# Nanobody variants against a PemK/MazF family toxin

Target, a PemK/MazF family toxin from a type II toxin-antitoxin system: MNKGEIILVTFPFTDLSGSKLRPALVLAADRDDVTVAFITTNLQQVNNTDMFVQKSTTNGLKKDSIVKLNKIATLDYSLIMGSVGLLVENELKEVDRKLLLIFNIKDS

Starting nanobody (VHH): QLQLVESGGGLVQAGGSMRLSCAASGSIAGHLMGWHRQAPGKQRELVAAIKNERIFYDDSVKGRFTISRDNTKNTVYLQMNSLKVEDTAVYYCARVEYDDDYYLYWGQGTQVTVSS

This is the structural model for those sequences.
Amino acid sequence: MNKGEIILVTFPFTDLSGSKLRPALVLAADRDDVTVAFITTNLQQVNNTDMFVQKSTTNGLKKDSIVKLNKIATLDYSLIMGSVGLLVENELKEVDRKLLLIFNIKDS
Amino acid sequence: QLQLVESGGGLVQAGGSMRLSCAASGSIAGHLMGWHRQAPGKQRELVAAIKNERIFYDDSVKGRFTISRDNTKNTVYLQMNSLKVEDTAVYYCARVEYDDDYYLYWGQGTQVTVSS
């Protein structure tokens, strides 16, 4: 599982049946865990750190969406239900730029 | 009403091969389909997933397992080669439905046992 993949995840706190899933963008992965930013179709309140993503066959999103880059979580692999697609290179560059903003990292 | 029925599991020696099938009662075209597994005392984990031409494998099975599908038969397959004892688990077929939100449906599972 690689940075830029769009995956579907479940929330263990509501019900282990896992009937409802949320899309998320993979930011980092290691052997045991995946770090993601959550994705929403609520296009109302867009912050300067949010990233708009138009639906496409490449990214697998069913609606135009917002990547909430400030809503980051580290998840156990057991919460992942599959991969629907992947961001393209230009979108990944925008992710990186906005992560620098969120973490107050200066690009030299 | 959606039903997913796994078959093809059983006992196999380490290094062997096995093919799992998952028959769906409805169309699978355009849906994210997957295989998950649950070993005794462990949490269920994603093994492989397929949507259209996009395929994902867990690193532990990459190069050994192949997911495929036949949309005309509404069937998903998992070809498992070079099986290890660690692959012993109940294997579940899964289907993601999209209807304003993403929803997950499971099959009943099929046991795969890899003996040394």

The site centres on two stretches of the target, S19 to P23 and M81 to L86, together with M1, E5, L8, S78 and the loop lysines K62 and K63. The nanobody's CDR3 pairs its backbone with the strand carrying target S19 and L21. CDR1 and CDR2 meet target G82 to L86, and framework side chains surround target M81.

All structures and outcomes here are computed predictions, and none has been tested experimentally. Each mutant is compared with the parent sequence, meaning the best design up to that point. Edits are always in the nanobody, and numbering runs sequentially along each chain, with no antibody scheme.

## R54→S

R54, in CDR2, forms a salt bridge with target E5, hydrogen-bonds to S83 and lies against G85 and L86. Scoring of the modelled R54→S mutant places it below the parent sequence. The mutant cannot be placed reliably on the target, but serine probably lacks the reach to replace arginine's contacts.

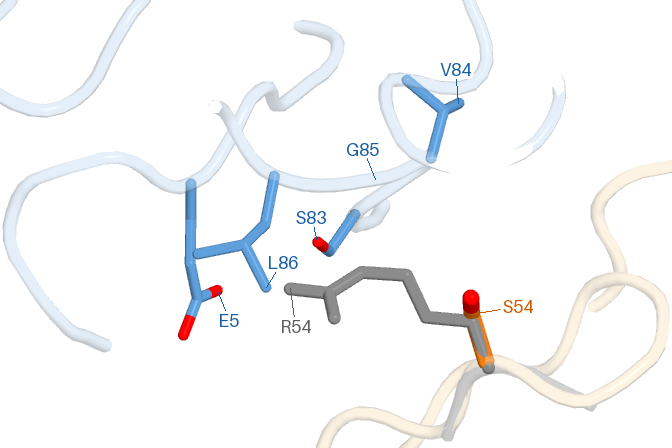
R54→S laid onto the parent's pose near target E5 and S83 to L86, with the old side chain gray, the new one orange and target residues blue. Each close-up shows one of several predicted models, with close polar atoms joined by dashes; the text goes by what most predictions agree on, which may be fewer bonds.

## R54→N

Asparagine now replaces the same arginine, the partner of target E5. From the prediction, it would seem that R54→N leaves affinity lower. No dependable pose emerges. A short, neutral amide may be unable to span the gap that the long, charged arginine crosses.

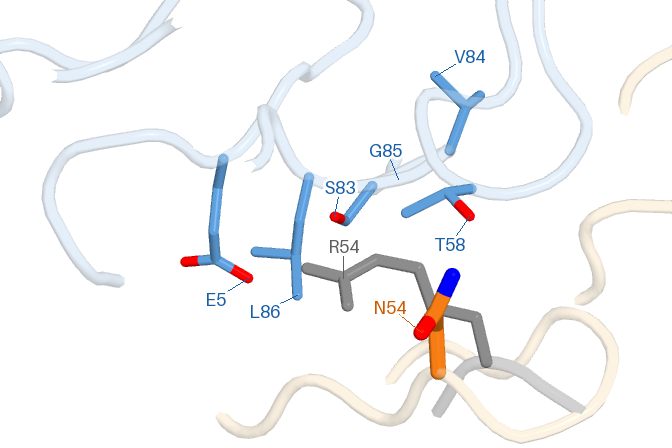
R54→N near target E5, T58 and S83 to L86.

## Y103→N

Y103, in CDR3, rests against target K20. The Y103→N mutant is expected to lose affinity. Its position on the target is uncertain, but an aromatic ring offers a broad face to a lysine's carbon chain, which asparagine likely cannot match.

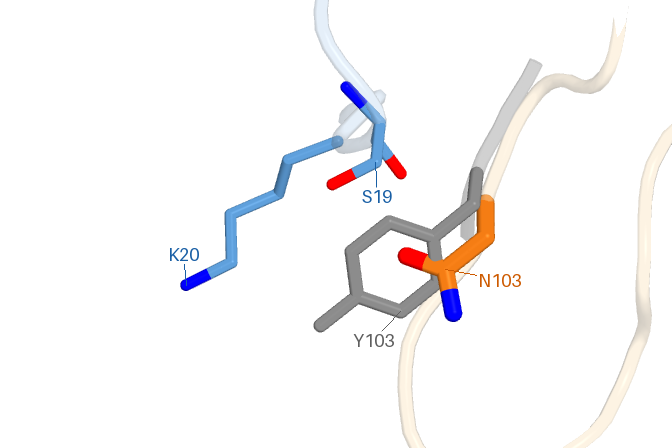
Y103→N beside target S19 and K20.

## Y98→Q

Y98, also in CDR3, leans on target K62. According to the structural model, Y98→Q decreases binding. The complex is too uncertain to read new contacts from, though here too the lysine may prefer a flat ring to a flexible polar neighbour.

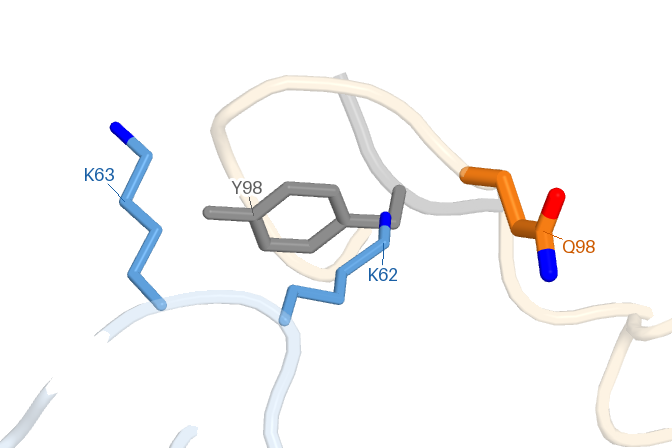
Y98→Q beside target K62 and K63.

## Y102→F

Y102, in CDR3, sits among target L8, L21, P23 and K62, pairs its backbone with L21 and hydrogen-bonds to the backbone of K62. Scoring puts the predicted Y102→F complex below the parent sequence. Its pose is unresolved. Phenylalanine lacks only the hydroxyl, so it plausibly gives up the bond to target K62 with no extra packing in return.

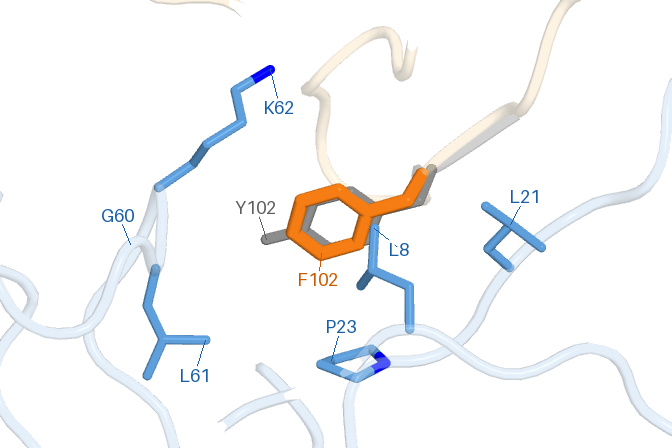
Y102→F among target L8, L21, P23 and K62.

## A49→K

A49, in CDR2, only grazes target G82. It would seem that A49→K leaves predicted affinity lower. The model finds no convincing placement, perhaps because a long, charged side chain has little room so close to the target strand.

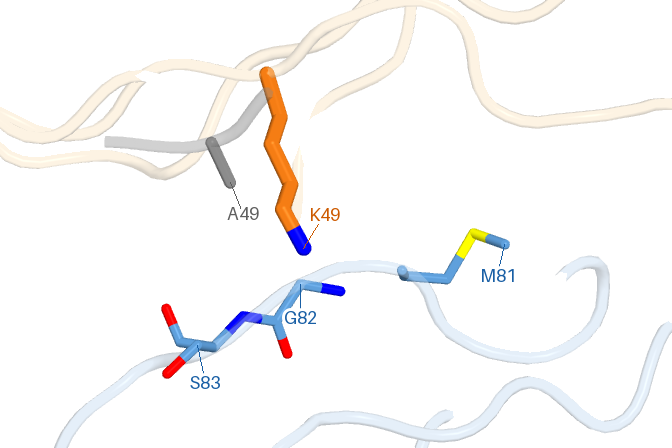
A49→K near target M81, G82 and S83.

## E97→D

E97, in CDR3, makes no consistent contact with the target. The E97→D mutant, with the same charge on a shorter side chain, is predicted to lose affinity. It has no reliable pose, and target contacts do not explain the loss. An effect on the shape of CDR3 is possible.

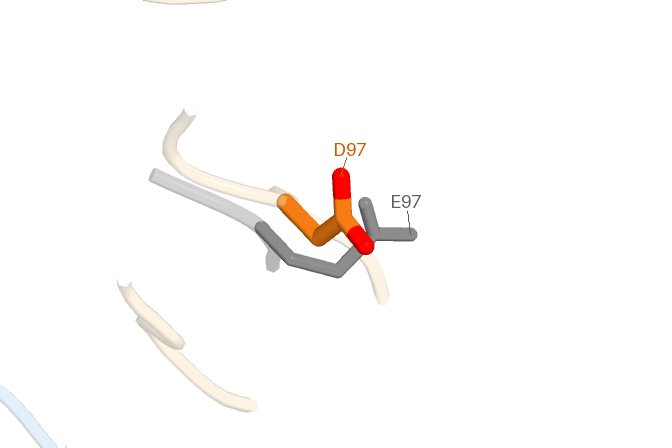
E97→D, with no target residue close enough to draw.

## K51→L

K51, in CDR2, touches target V84 and sits near the like charge of target K62. According to the model, K51→L leaves binding about the same. Leucine keeps the V84 contact, and removing the charge apparently gains little. The starting design remains the parent sequence.

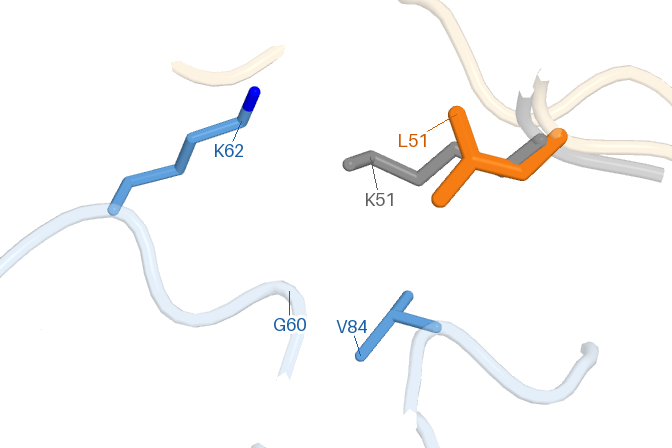
K51→L near target G60, K62 and V84.

## Y102→W

Tryptophan replaces the tyrosine that lies among target L8, L21, P23 and K62. Scoring of the modelled Y102→W mutant places it above the parent sequence, and the edit is carried forward. W102 loses the hydrogen bond to the target K62 backbone but keeps the packing and the backbone pairing with L21, and it also reaches target V84. The larger ring probably covers this hydrophobic patch well enough to outweigh the lost bond.

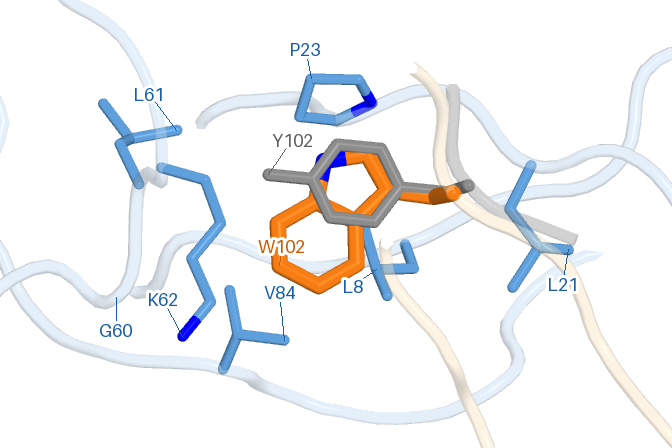
Y102→W among target L8, L21, P23, K62 and V84.

## K51→L alongside W102

In the current parent sequence, K51 lies against target V84 and hydrogen-bonds to its backbone. It would seem that K51→L leaves computed affinity about where it was, and lysine stays. Leucine keeps the packing without the bond, while nanobody L104 gains contact with target S19. Nonpolar contact may be most of what position 51 supplies.

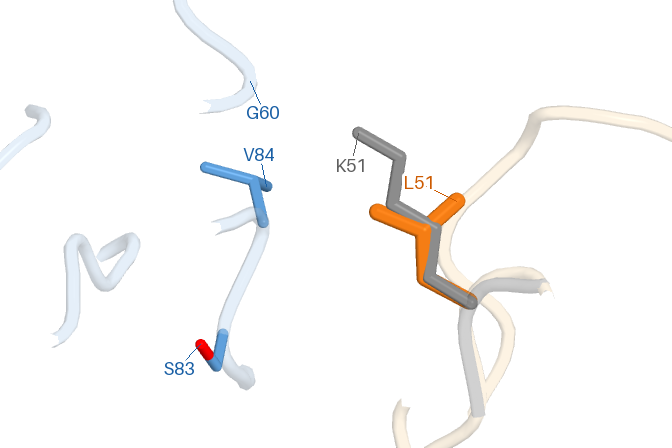
K51→L near target G60, S83 and V84.

## R54→W

In this parent's model, R54 simply rests on target G85. The R54→W mutant is expected to lose affinity. Tryptophan touches target M1, G82 and S83 and hydrogen-bonds to E5, so the contacts alone do not explain the drop. Like serine and asparagine, however, it removes a positive charge near that glutamate, which may matter.

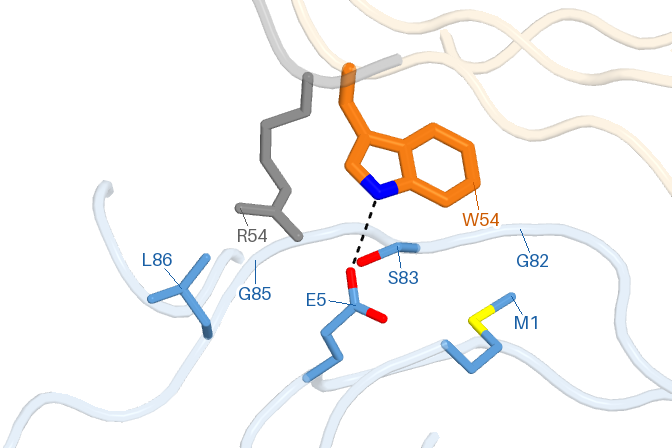
R54→W near target M1, E5, G82, S83 and G85.

## K51→S

Serine replaces the lysine that touches target V84 and bonds to its backbone. According to the structural model, K51→S decreases binding. S51 has no lasting contact with the target. Since leucine is tolerated, the position seems to need enough length to reach the valine, with or without a charge.

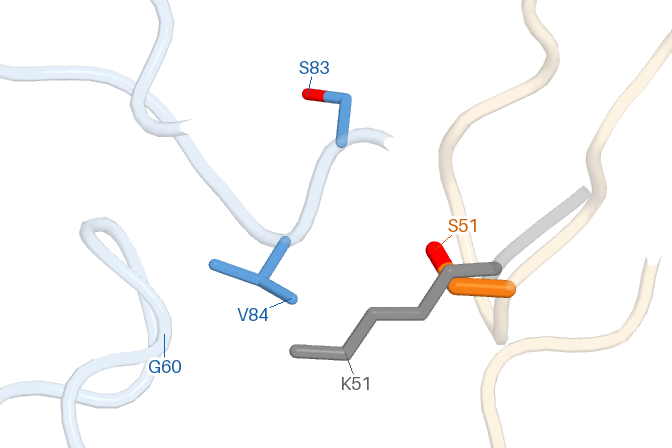
K51→S near target G60, S83 and V84.

## F56→N

F56, in CDR2, contacts target M1. Scoring ranks the predicted F56→N complex above the parent sequence, so the edit is kept. Asparagine still touches M1 and adds hydrogen bonds to target E5 and the backbone of S83. An amide likely suits this polar edge because it can pair with groups that a phenyl ring leaves unsatisfied.

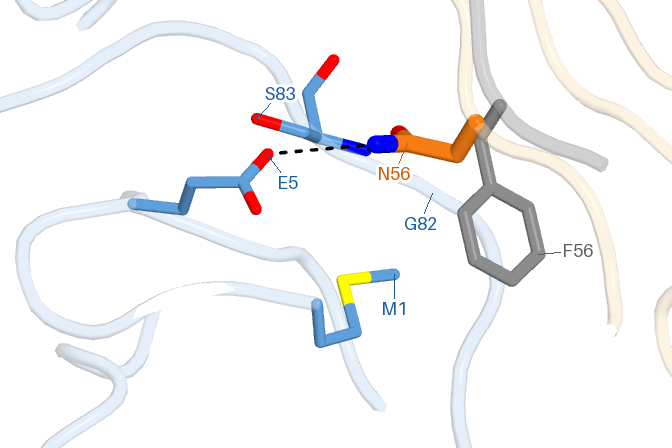
F56→N near target M1, E5, G82 and S83.

## W102→Y

With N56 in place, this edit restores tyrosine where W102 meets target L8, L21 and K62. It would seem that W102→Y leaves modelled affinity lower, so tryptophan stays. Tyrosine touches target P23 and regains the bond to the K62 backbone, and nanobody R54 picks up target V84. These added contacts do not account for a loss, but the result agrees with the earlier preference for the larger ring.

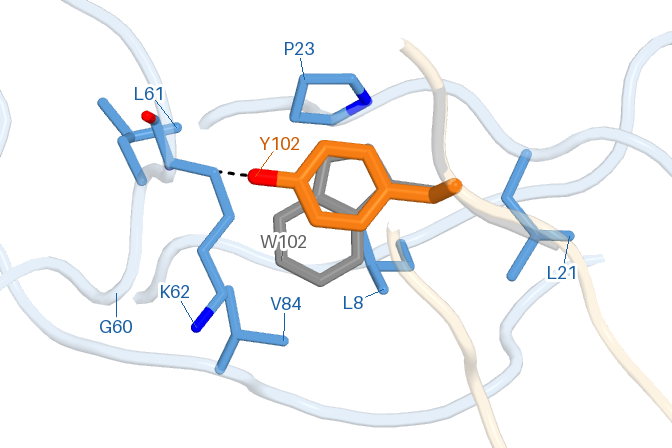
W102→Y among target L8, L21, P23, K62 and V84.

## L104→A

L104, in CDR3, pairs its backbone with target S19 and lies against L21 and M81. Scoring of the modelled L104→A mutant places it above the parent sequence, and it is carried forward with W102 and N56. Alanine has the same partners, so the contacts leave the gain unexplained. A smaller side chain may let the loop settle against the strand more easily.

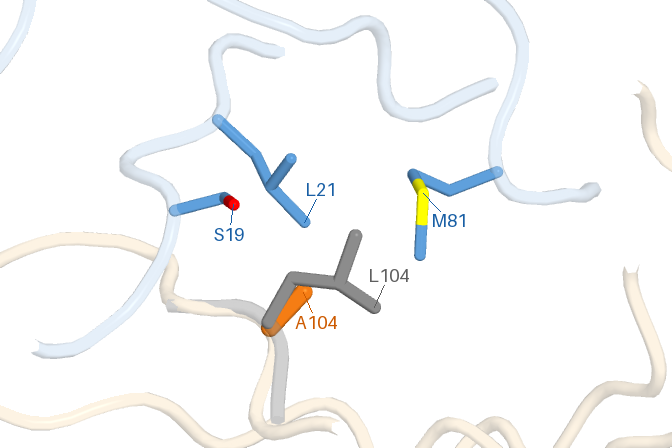
L104→A beside target S19, L21 and M81.

## L32→H

L32, in CDR1, covers target G82 and V84. It would seem that L32→H leaves predicted affinity far lower. Histidine keeps G82 and bonds to the backbone of target M81, but loses V84. Nanobody K51 also loses its hold on that valine and ends up near the like charge of target K62, while nanobody N56 leaves target M1. A polar ring in this nonpolar spot probably unsettles the neighbouring CDR2.

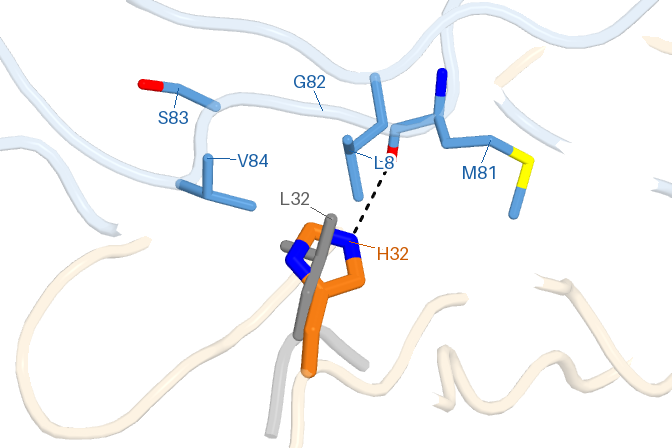
L32→H near target L8 and M81 to V84.

## Y103→Q

Glutamine replaces the tyrosine that rests on target K20. The Y103→Q mutant is predicted to lose a great deal of affinity. Q103 touches target S19 instead. Nanobody D101 stops packing against target K20, A104 trades target M81 for S19, and Y98 gains a backbone hydrogen bond to target K62. Taken with the asparagine result, this suggests that the ring both covers the lysine and helps position CDR3.

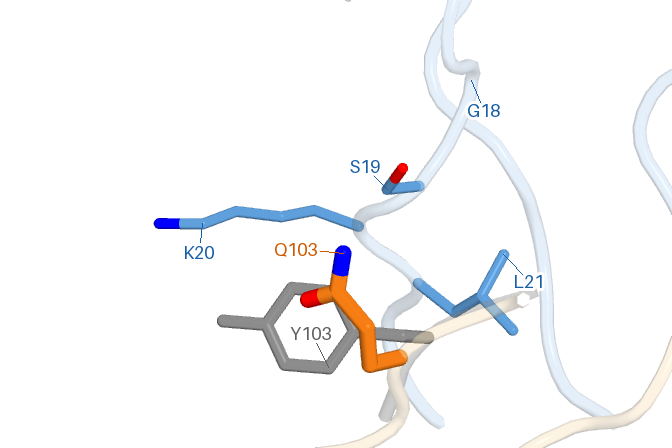
Y103→Q beside target G18 to L21.

## V96→L

V96, in CDR3, touches target L21. According to the structural model, V96→L sharply decreases binding. No trustworthy pose is available. Both side chains are hydrophobic, so leucine's greater length or different branching is the likely problem.

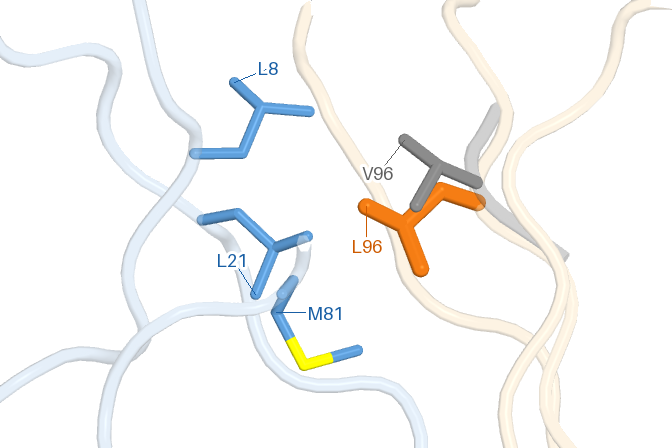
V96→L near target L8, L21 and M81.

## D101→E

D101, in CDR3, lies against target K20 and forms a salt bridge with it. Scoring places the predicted D101→E complex roughly level with the parent sequence, and aspartate stays. Glutamate keeps the contact without the salt bridge, which suggests that this ion pair contributes little.

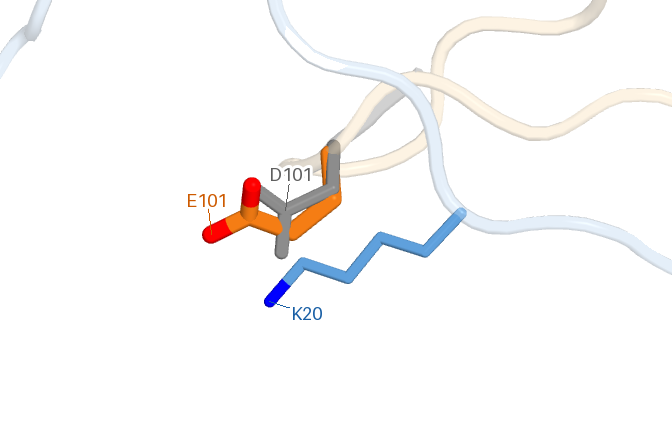
D101→E beside target K20.

## The resulting design

The best design overall carries F56→N, Y102→W and L104→A. It ranks far above the start in the predictions, and its interface is modelled with moderate confidence.

Final nanobody: QLQLVESGGGLVQAGGSMRLSCAASGSIAGHLMGWHRQAPGKQRELVAAIKNERINYDDSVKGRFTISRDNTKNTVYLQMNSLKVEDTAVYYCARVEYDDDWYAYWGQGTQVTVSS

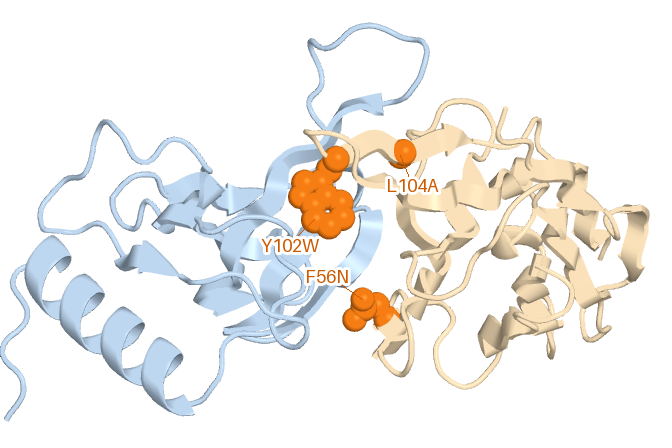
The whole final complex, with the target pale blue, the nanobody pale orange and the side chains that differ from the start as orange spheres.

## What this target wants from a binder

The predictions favor a CDR3 that pairs its backbone with target S19 and L21 and fits the adjacent hydrophobic surface closely. Size preferences differ by nanobody position: tryptophan at 102 over target L8, L21 and P23, but alanine at 104 and valine at 96 in preference to leucine. Tyrosines at 98 and 103 are favored against target K62 and K20. Nanobody D100 and D101 pair with target K63 and K20, although glutamate serves about as well at 101.

Along target M81 to G85, the models prefer nonpolar leucine at nanobody position 32, a side chain at 51 long enough to reach target V84, arginine at 54 near target E5, and asparagine at 56 to bond with the target S83 backbone. Framework H36, L46 and W106 surround target M81, but they, like Q43 and D100, are not varied here.

The predictions disfavor amides in place of the tyrosines at 98 and 103, smaller rings at 102, histidine at 32, lysine at 49, serine at 51, aspartate at 97 and every replacement tried for R54. They also caution against choosing an edit for a new hydrogen bond alone, especially when it costs packing nearby.